# A nanobody against LYR motif-containing protein 4B-like

The surface this nanobody covers on metazoan LYR motif-containing protein 4B-like is largely helical, with aromatic and aliphatic side chains lying among positively charged arginines. All structures and binding effects described here are computed predictions; none has been measured.

Target sequence: MAASEAKVFLSLYRQLLRESGKFSSYNFRNYFVRRVRDDFRSELASGKPVVREEFLVSARDMLALVQRQAAVGNMYAAPKMVLEKAGQATPK

Starting nanobody: QVQLQESGGGLVQAGGSLRLSCAASGSISSIYLLTWYRQAPGKQREWVATMVDFGVIYYASSVEGRFTLSRDNAKNTVYLQMNSLKPEDTAVYYCNLDDSDHDYWGQGTQVTVSS

This is the structural model for those sequences.
């Protein structure tokens, strides 16, 4: 695999992990961090020698979604999540 | 919080080998990227290799075929085996661990390859 292609893949993975980690909600953070890792792992496990362009487009769309949802979710973090596992909801 | 400690640098003749270690301690996330960078005096820091948490490894074209990353999960240590060293490989080598919250850096280890 060309180094420039690896850099694109790694850059998206790094950005998605970091943006997913910004959720104040434990459930949202845990879900998105794990989904990002699982999606990227599944793409490489497909056995193809080159990352699909469709996947890269999808990953870029996911990045924009996560950035928007983390920003909106953090503004409206007051509602208690039903399935939070980190103990009590984070106080405002 | 994670602390990283590099070791294994030194002086070696061209064509020789060194193995660098990056030992991680503290509360290490199960989801991360571990990267080696290097920086020669007066030059910008250069990417060398990255291992993702699920074990896939990428190398810079300048080192591919000569350098090998590996991991010992029991010791929380990543190794950079450097073979067929060239004077151009002379640099301070840094390991970096990047997770969803923070990036962590070691202090660096000097590698000097003499002709």
């Amino acid at each position: 695999m060309a180094a420039s292609e690896a850099k694109v893949f790694l850059s998206l993975y790094r950005q998605l992990l970091r943006e997913s980690g910004k959720f104040s909600s434990y459930n949202f953070r845990n879900y998105f961090v794990r989904r990002v890792r699982d999606d990227f792992r599944s793409e490489l496990a497909s056995g193809k020698p080159v990352v699909r362009e469709e996947f890269l487009v999808s990953a870029r769309d996911m990045l924009a979604l996560v950035q928007r949802q983390a920003a909106v979710g953090n503004m409206y973090a007051a509602p208690k999540m039903v399935l939070e596992k980190a103990g009590q909801a984070t106080p405002k | 919080q994670v602390q990283l400690q590099e070791s294994g640098g030194g002086l070696v003749q061209a064509g020789g080998s060194l193995r660098l270690s990056c030992a991680a301690s503290g509360s290490i996330s199960s989801i991360y990227l571990l990267t080696w960078y290097r920086q020669a005096p007066g030059k910008q820091r250069e990417w060398v290799a990255t291992m993702v948490d699920f074990g896939v490894i990428y190398y810079a074209s300048s080192v591919e075929g000569r350098f090998t990353l590996s991991r010992d999960n029991a010791k929380n240590t990543v190794y950079l085996q450097m073979n067929s060293l060239k004077p151009e490989d002379t640099a301070v080598y840094y390991c970096n661990l990047d997770d969803s919250d923070h990036d962590y850096w070691g202090q660096g280890t000097q590698v000097t390859v003499s002709s």

Numbering runs sequentially along each chain and follows no antibody scheme. Each step is compared with the baseline, the best design so far.

## 1. Phe54Arg

With Phe54Arg in CDR2, computed binding goes down sharply. The phenylalanine lies against target Tyr13, Arg37, Phe40, Arg41 and Leu44, whereas the variant has no reliable placement. Arginine probably sacrifices ring packing while bringing positive charge near the target's own.

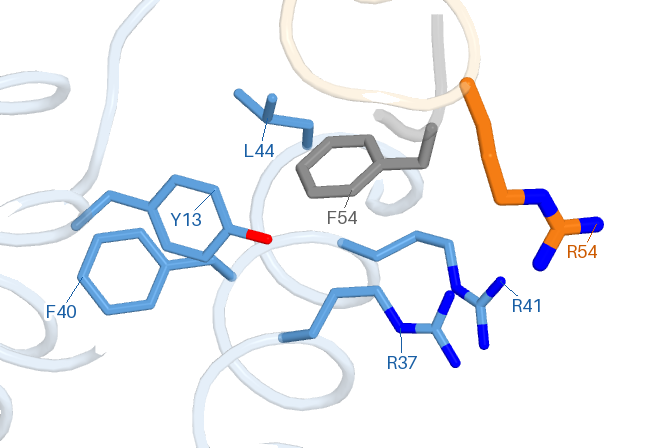
Phe54Arg overlaid on the baseline pose, with the old side chain gray, the new one orange, and target Tyr13, Arg37, Phe40, Arg41 and Leu44 blue. Throughout, dashed lines are the polar contacts of just the one model drawn; some don't hold up in repeat predictions, and the text doesn't count them.

## 2. Leu33Ser, Asp53Gly and Phe54Trp

Together, Leu33Ser, Asp53Gly and Phe54Trp are predicted to diminish binding greatly. In the baseline, Leu33 touches target Tyr13 and Arg14, while Asp53 hydrogen-bonds to Tyr13 and forms a salt bridge with Arg37. No dependable pose emerges. Trimming these side chains may matter, as may enlarging the ring.

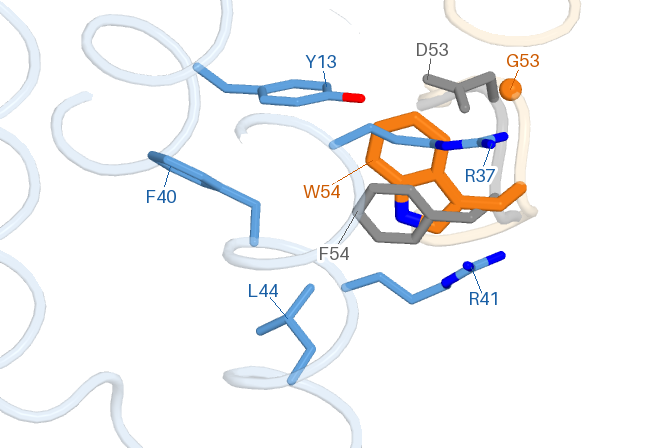
Phe54Trp and Asp53Gly overlaid on the baseline pose near target Tyr13, Arg37 and Phe40.

## 3. Val52Ala

The Val52Ala variant is predicted to bind more weakly. Valine in CDR2 rests against target Tyr13. Alanine may be too short to do so, although the variant's placement is uncertain.

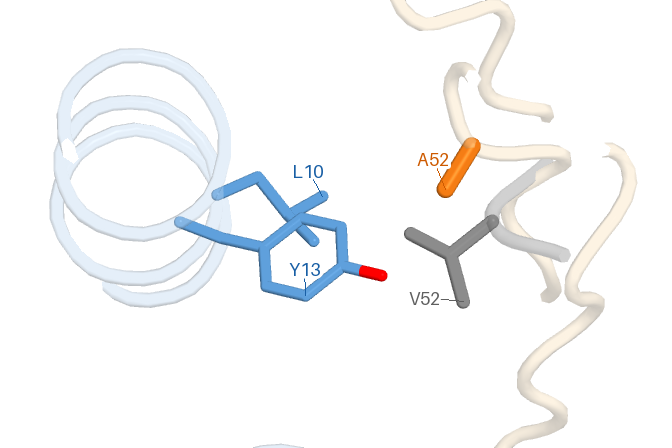
Val52Ala beside target Leu10 and Tyr13.

## 4. Ile31Leu, Phe54Tyr and Tyr58Lys

Combining Ile31Leu, Phe54Tyr and Tyr58Lys brings a large predicted loss. Ile31 in CDR1 meets target Leu17, Val33 and Arg37, and Tyr58 in CDR2 covers target Met1, Ala6, Phe9 and Leu10. Lysine may suit that nonpolar patch poorly, but the variant's pose is unresolved and any of the edits could contribute.

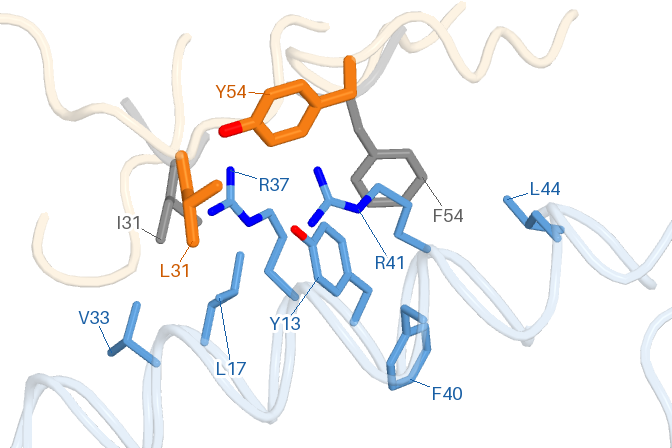
Ile31Leu and Phe54Tyr overlaid on the baseline pose near target Tyr13, Leu17, Val33 and Phe40.

## 5. Phe54His

Phe54His makes the nanobody far less likely to bind, by the model. No convincing pose is found. Histidine keeps a ring, but a smaller, more polar one that probably fits less well against target Tyr13, Phe40 and Leu44.

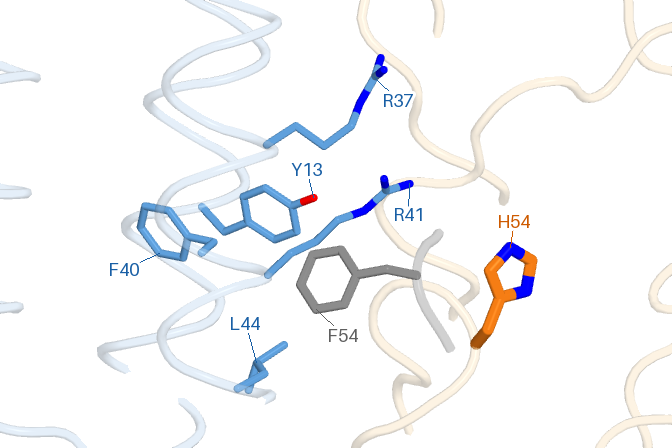
Phe54His among target Tyr13, Phe40 and Leu44.

## 6. Val56Ser

With Val56Ser in CDR2, computed binding goes up, and the variant becomes the baseline. Valine presses against target Leu44, which serine only grazes. In CDR1, Tyr32 takes over target Leu17 and Val33 from Ile31, which also leaves Arg37. A small polar residue may be easier to accommodate at position 56, though the contacts offer no clear explanation.

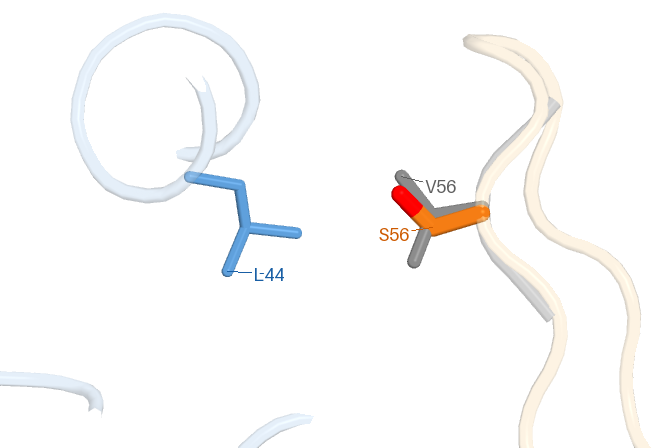
Val56Ser beside target Leu44.

## 7. Asp98Arg

Asp98Arg in CDR3 is predicted to diminish binding severely. Aspartate forms salt bridges with target Arg14 and Arg18, and the variant cannot be placed reliably. Reversing the charge presumably turns attraction into repulsion.

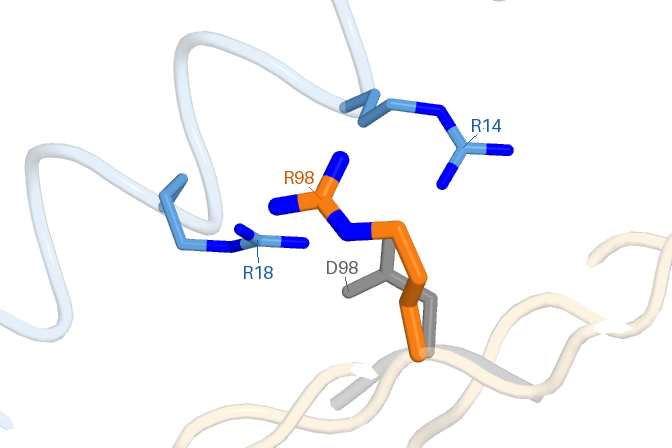
Asp98Arg overlaid on the baseline pose near target Arg14 and Arg18.

## 8. Tyr32Leu, Tyr58Val and Ser100Ile

Combining Tyr32Leu, Tyr58Val and Ser100Ile brings a large predicted gain, and all three enter the baseline. The nanobody shifts on the helices. Leu32 keeps target Leu17 and exchanges Val33 for Tyr13 and Arg14. Val58 keeps target Met1 and exchanges Ala6 and Leu10 for Leu44. In CDR3, Ile100 leans on target Arg18, which serine only brushed.

Binder Leu33 also moves from target Tyr13 and Arg14 to Leu10, and framework Trp47 from target Lys7 to Ala3 and Ala6. The aliphatic replacements may allow a snugger seating, but no single edit can be credited.

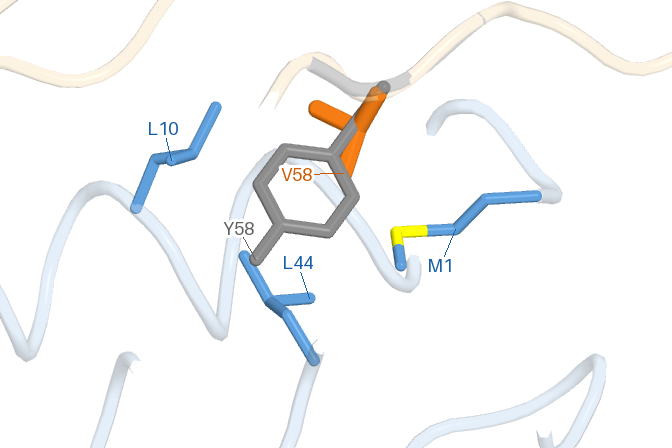
Tyr58Val near target Met1, Leu10 and Leu44, with the old binder overlaid on the new pose.

## 9. Leu34Met

Leu34Met leaves computed binding about the same and is not kept. Neither side chain at this CDR1 position touches the target steadily. Binder Asp101 gains a salt bridge to target Arg18, without evident benefit.

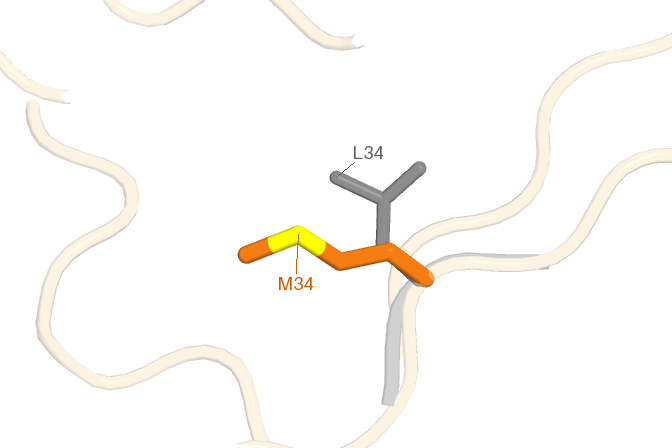
Leu34Met, with no target residue close enough to draw.

## 10. Ile100Thr

With Ile100Thr, predicted binding is essentially unchanged, and the baseline keeps isoleucine. Both branched side chains rest on target Arg18, suggesting that this contact tolerates a smaller, more polar partner.

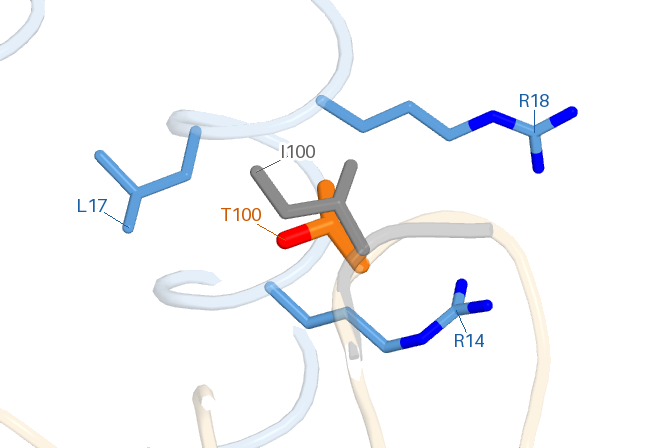
Ile100Thr near target Arg14, Leu17 and Arg18.

## 11. Leu33Gln, Tyr59Phe and Asp98Leu

The variant carrying Leu33Gln, Tyr59Phe and Asp98Leu is predicted to bind much more weakly. Residue 33 trades target Leu10 for Tyr13, and residue 59 in CDR2 loses its backbone hydrogen bond to target Met1. Leu98 still touches target Arg14 but cannot form the salt bridge, and binder Leu32 leaves Tyr13 and Arg14. The lost polar bonds and altered packing may both contribute.

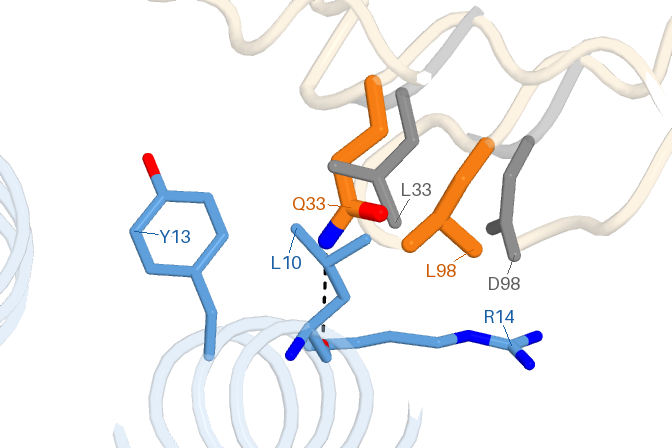
Leu33Gln and Asp98Leu near target Leu10, Tyr13 and Arg14.

## 12. Leu32Asn, Leu33Phe and Phe54Gly

After Leu32Asn, Leu33Phe and Phe54Gly, computed binding goes down steeply. In a shifted pose, Phe33 spreads across target Leu10, Tyr13, Arg14 and Leu17, while Asn32 and Gly54 make no lasting contact. Binder Asp53 switches its salt bridge from target Arg37 to Arg41. The new packing apparently cannot replace the old.

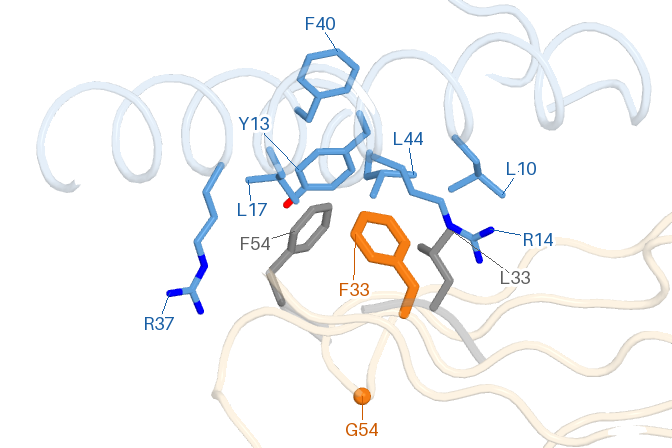
Leu33Phe and Phe54Gly near target Leu10, Tyr13, Leu17 and Phe40.

## 13. Phe54Gln

Phe54Gln produces a large predicted loss. Glutamine holds none of the ring's contacts with target Tyr13, Phe40, Arg41 and Leu44. The pose changes, drawing binder Leu32 off Tyr13 and Arg14, although binder Tyr37 gains a hydrogen bond to Arg14. This suggests that the ring helps seat the whole nanobody.

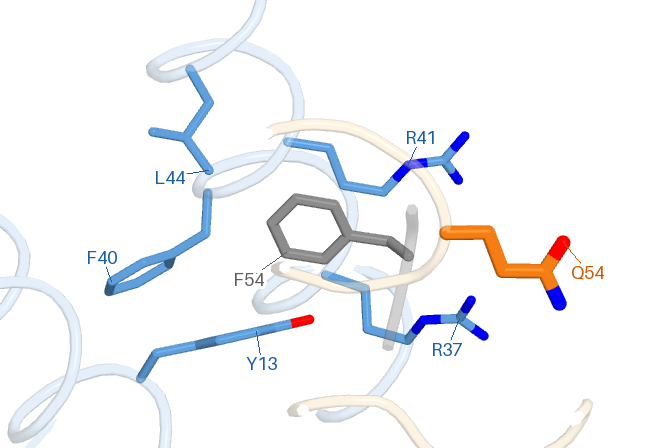
Phe54Gln among target Tyr13, Phe40, Arg41 and Leu44.

## 14. Phe54Trp

On its own, Phe54Trp is predicted to diminish binding. Tryptophan keeps the same target partners, but binder Ser56 loses the contact it now makes with target Leu44. The larger ring appears to suit the site's chemistry better than its shape.

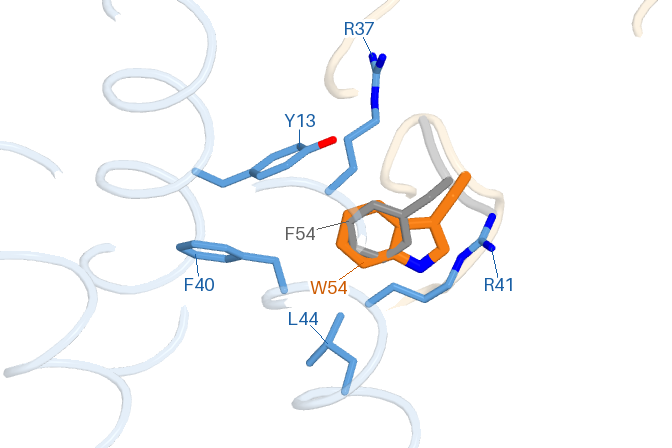
Phe54Trp among target Tyr13, Phe40, Arg41 and Leu44.

## 15. Ser56Val

Ser56Val restores the starting residue and makes the nanobody less likely to bind, by the model. Both side chains touch target Leu44, so the contacts leave the difference unexplained, but the preference for serine agrees with step 6.

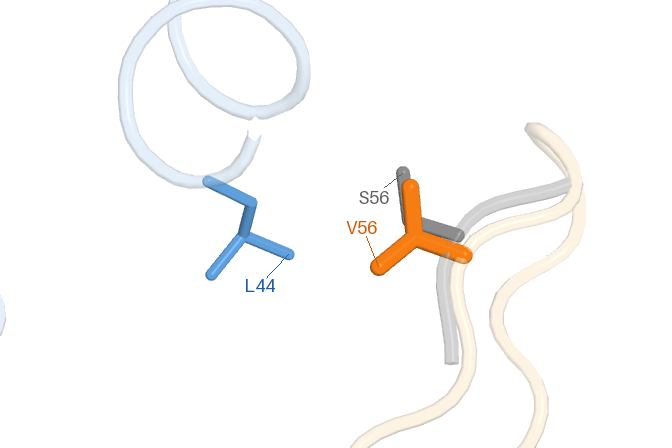
Ser56Val beside target Leu44.

## 16. Leu32Met, Asp53Pro and Ser56Leu

Together, Leu32Met, Asp53Pro and Ser56Leu give a large predicted loss. The pose moves, and Leu56 reaches target Met1 and Phe9 as well as Leu44, but Met32 has no stable partner. Pro53 gives up the hydrogen bond to target Tyr13 and the salt bridge to Arg37, plausibly part of the cost.

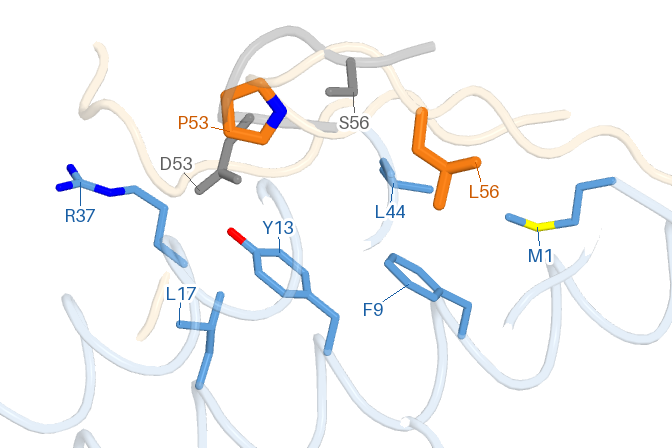
Ser56Leu and Asp53Pro near target Met1, Phe9, Tyr13, Arg37 and Leu44.

## 17. Leu32Ile, Val58Trp and Tyr59Met

With Leu32Ile, Val58Trp and Tyr59Met, the nanobody is predicted to bind far more weakly. Trp58 covers target Ala6, Phe9, Leu10 and Leu44, while binder Leu33 leaves Leu10. Ile32 loses target Arg14, and Met59 lacks the backbone bond to target Met1. The bulky tryptophan may displace its neighbours, though its effect is not isolated.

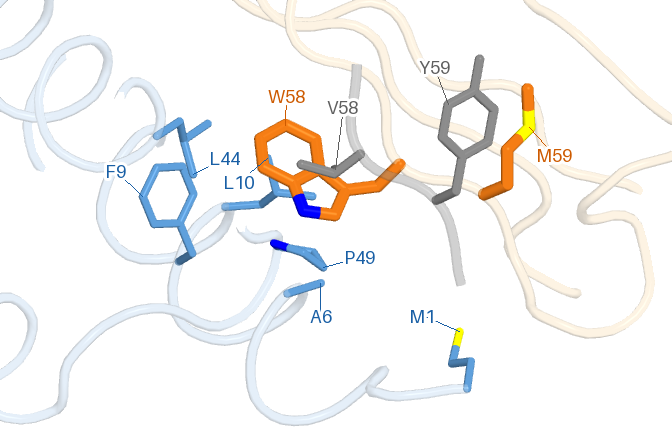
Val58Trp and Tyr59Met near target Met1, Ala6, Phe9, Leu10 and Leu44.

## 18. Leu32Phe, Asp53Glu and Tyr59Trp

After Leu32Phe, Asp53Glu and Tyr59Trp, computed binding goes down. Each replacement keeps its predecessor's contacts. Binder Ile100 gains target Leu17, while framework Ser61 loses a hydrogen bond to the backbone of target Met1. Larger side chains may strain the fit, but the cause is unclear.

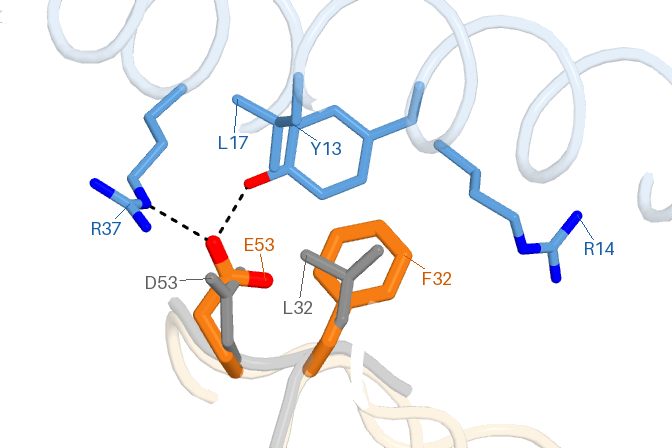
Leu32Phe and Asp53Glu near target Tyr13, Arg14, Leu17 and Arg37.

## The final design

The best design is the baseline from step 8, carrying Tyr32Leu, Val56Ser, Tyr58Val and Ser100Ile. It is predicted to bind far more tightly than the starting nanobody, and its interface is modelled with confidence.

Final sequence: QVQLQESGGGLVQAGGSLRLSCAASGSISSILLLTWYRQAPGKQREWVATMVDFGSIVYASSVEGRFTLSRDNAKNTVYLQMNSLKPEDTAVYYCNLDDIDHDYWGQGTQVTVSS

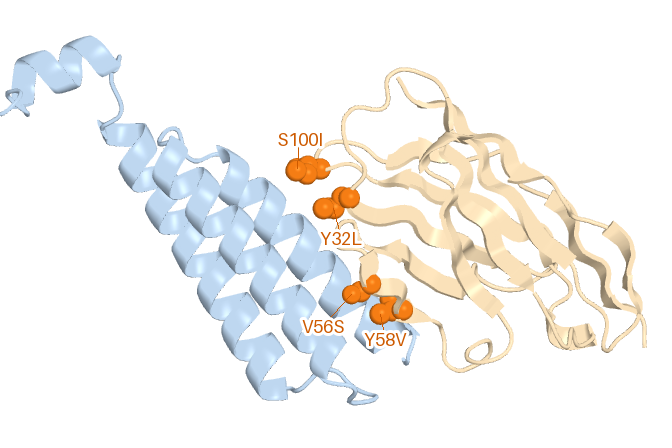
The final complex, with the target pale blue, the binder pale orange and the side chains that differ from the start as orange spheres.

## What this target wants from a binder

The predictions favor an interface built around target Tyr13. In CDR2, they prefer phenylalanine at 54 against target Tyr13, Phe40, Arg41 and Leu44, valine over alanine at 52, and serine over valine at 56. Aspartates at binder positions 53 and 98 complement target Arg37 and Arg14, although position 53 is changed only in combinations.

Binder Leu32, Val58 and Ile100 are favored as a set, with threonine about as good at 100. Binder Leu33 and Thr50 cover target Leu10, while binder Trp47, Tyr59 and Ser61 hold the target's N-terminal end through packing and backbone hydrogen bonds.

The predictions disfavor polar, charged or larger replacements at 54 and positive charge at 98. They also disfavor combinations that extend one side chain's reach while giving up established packing and polar bonds.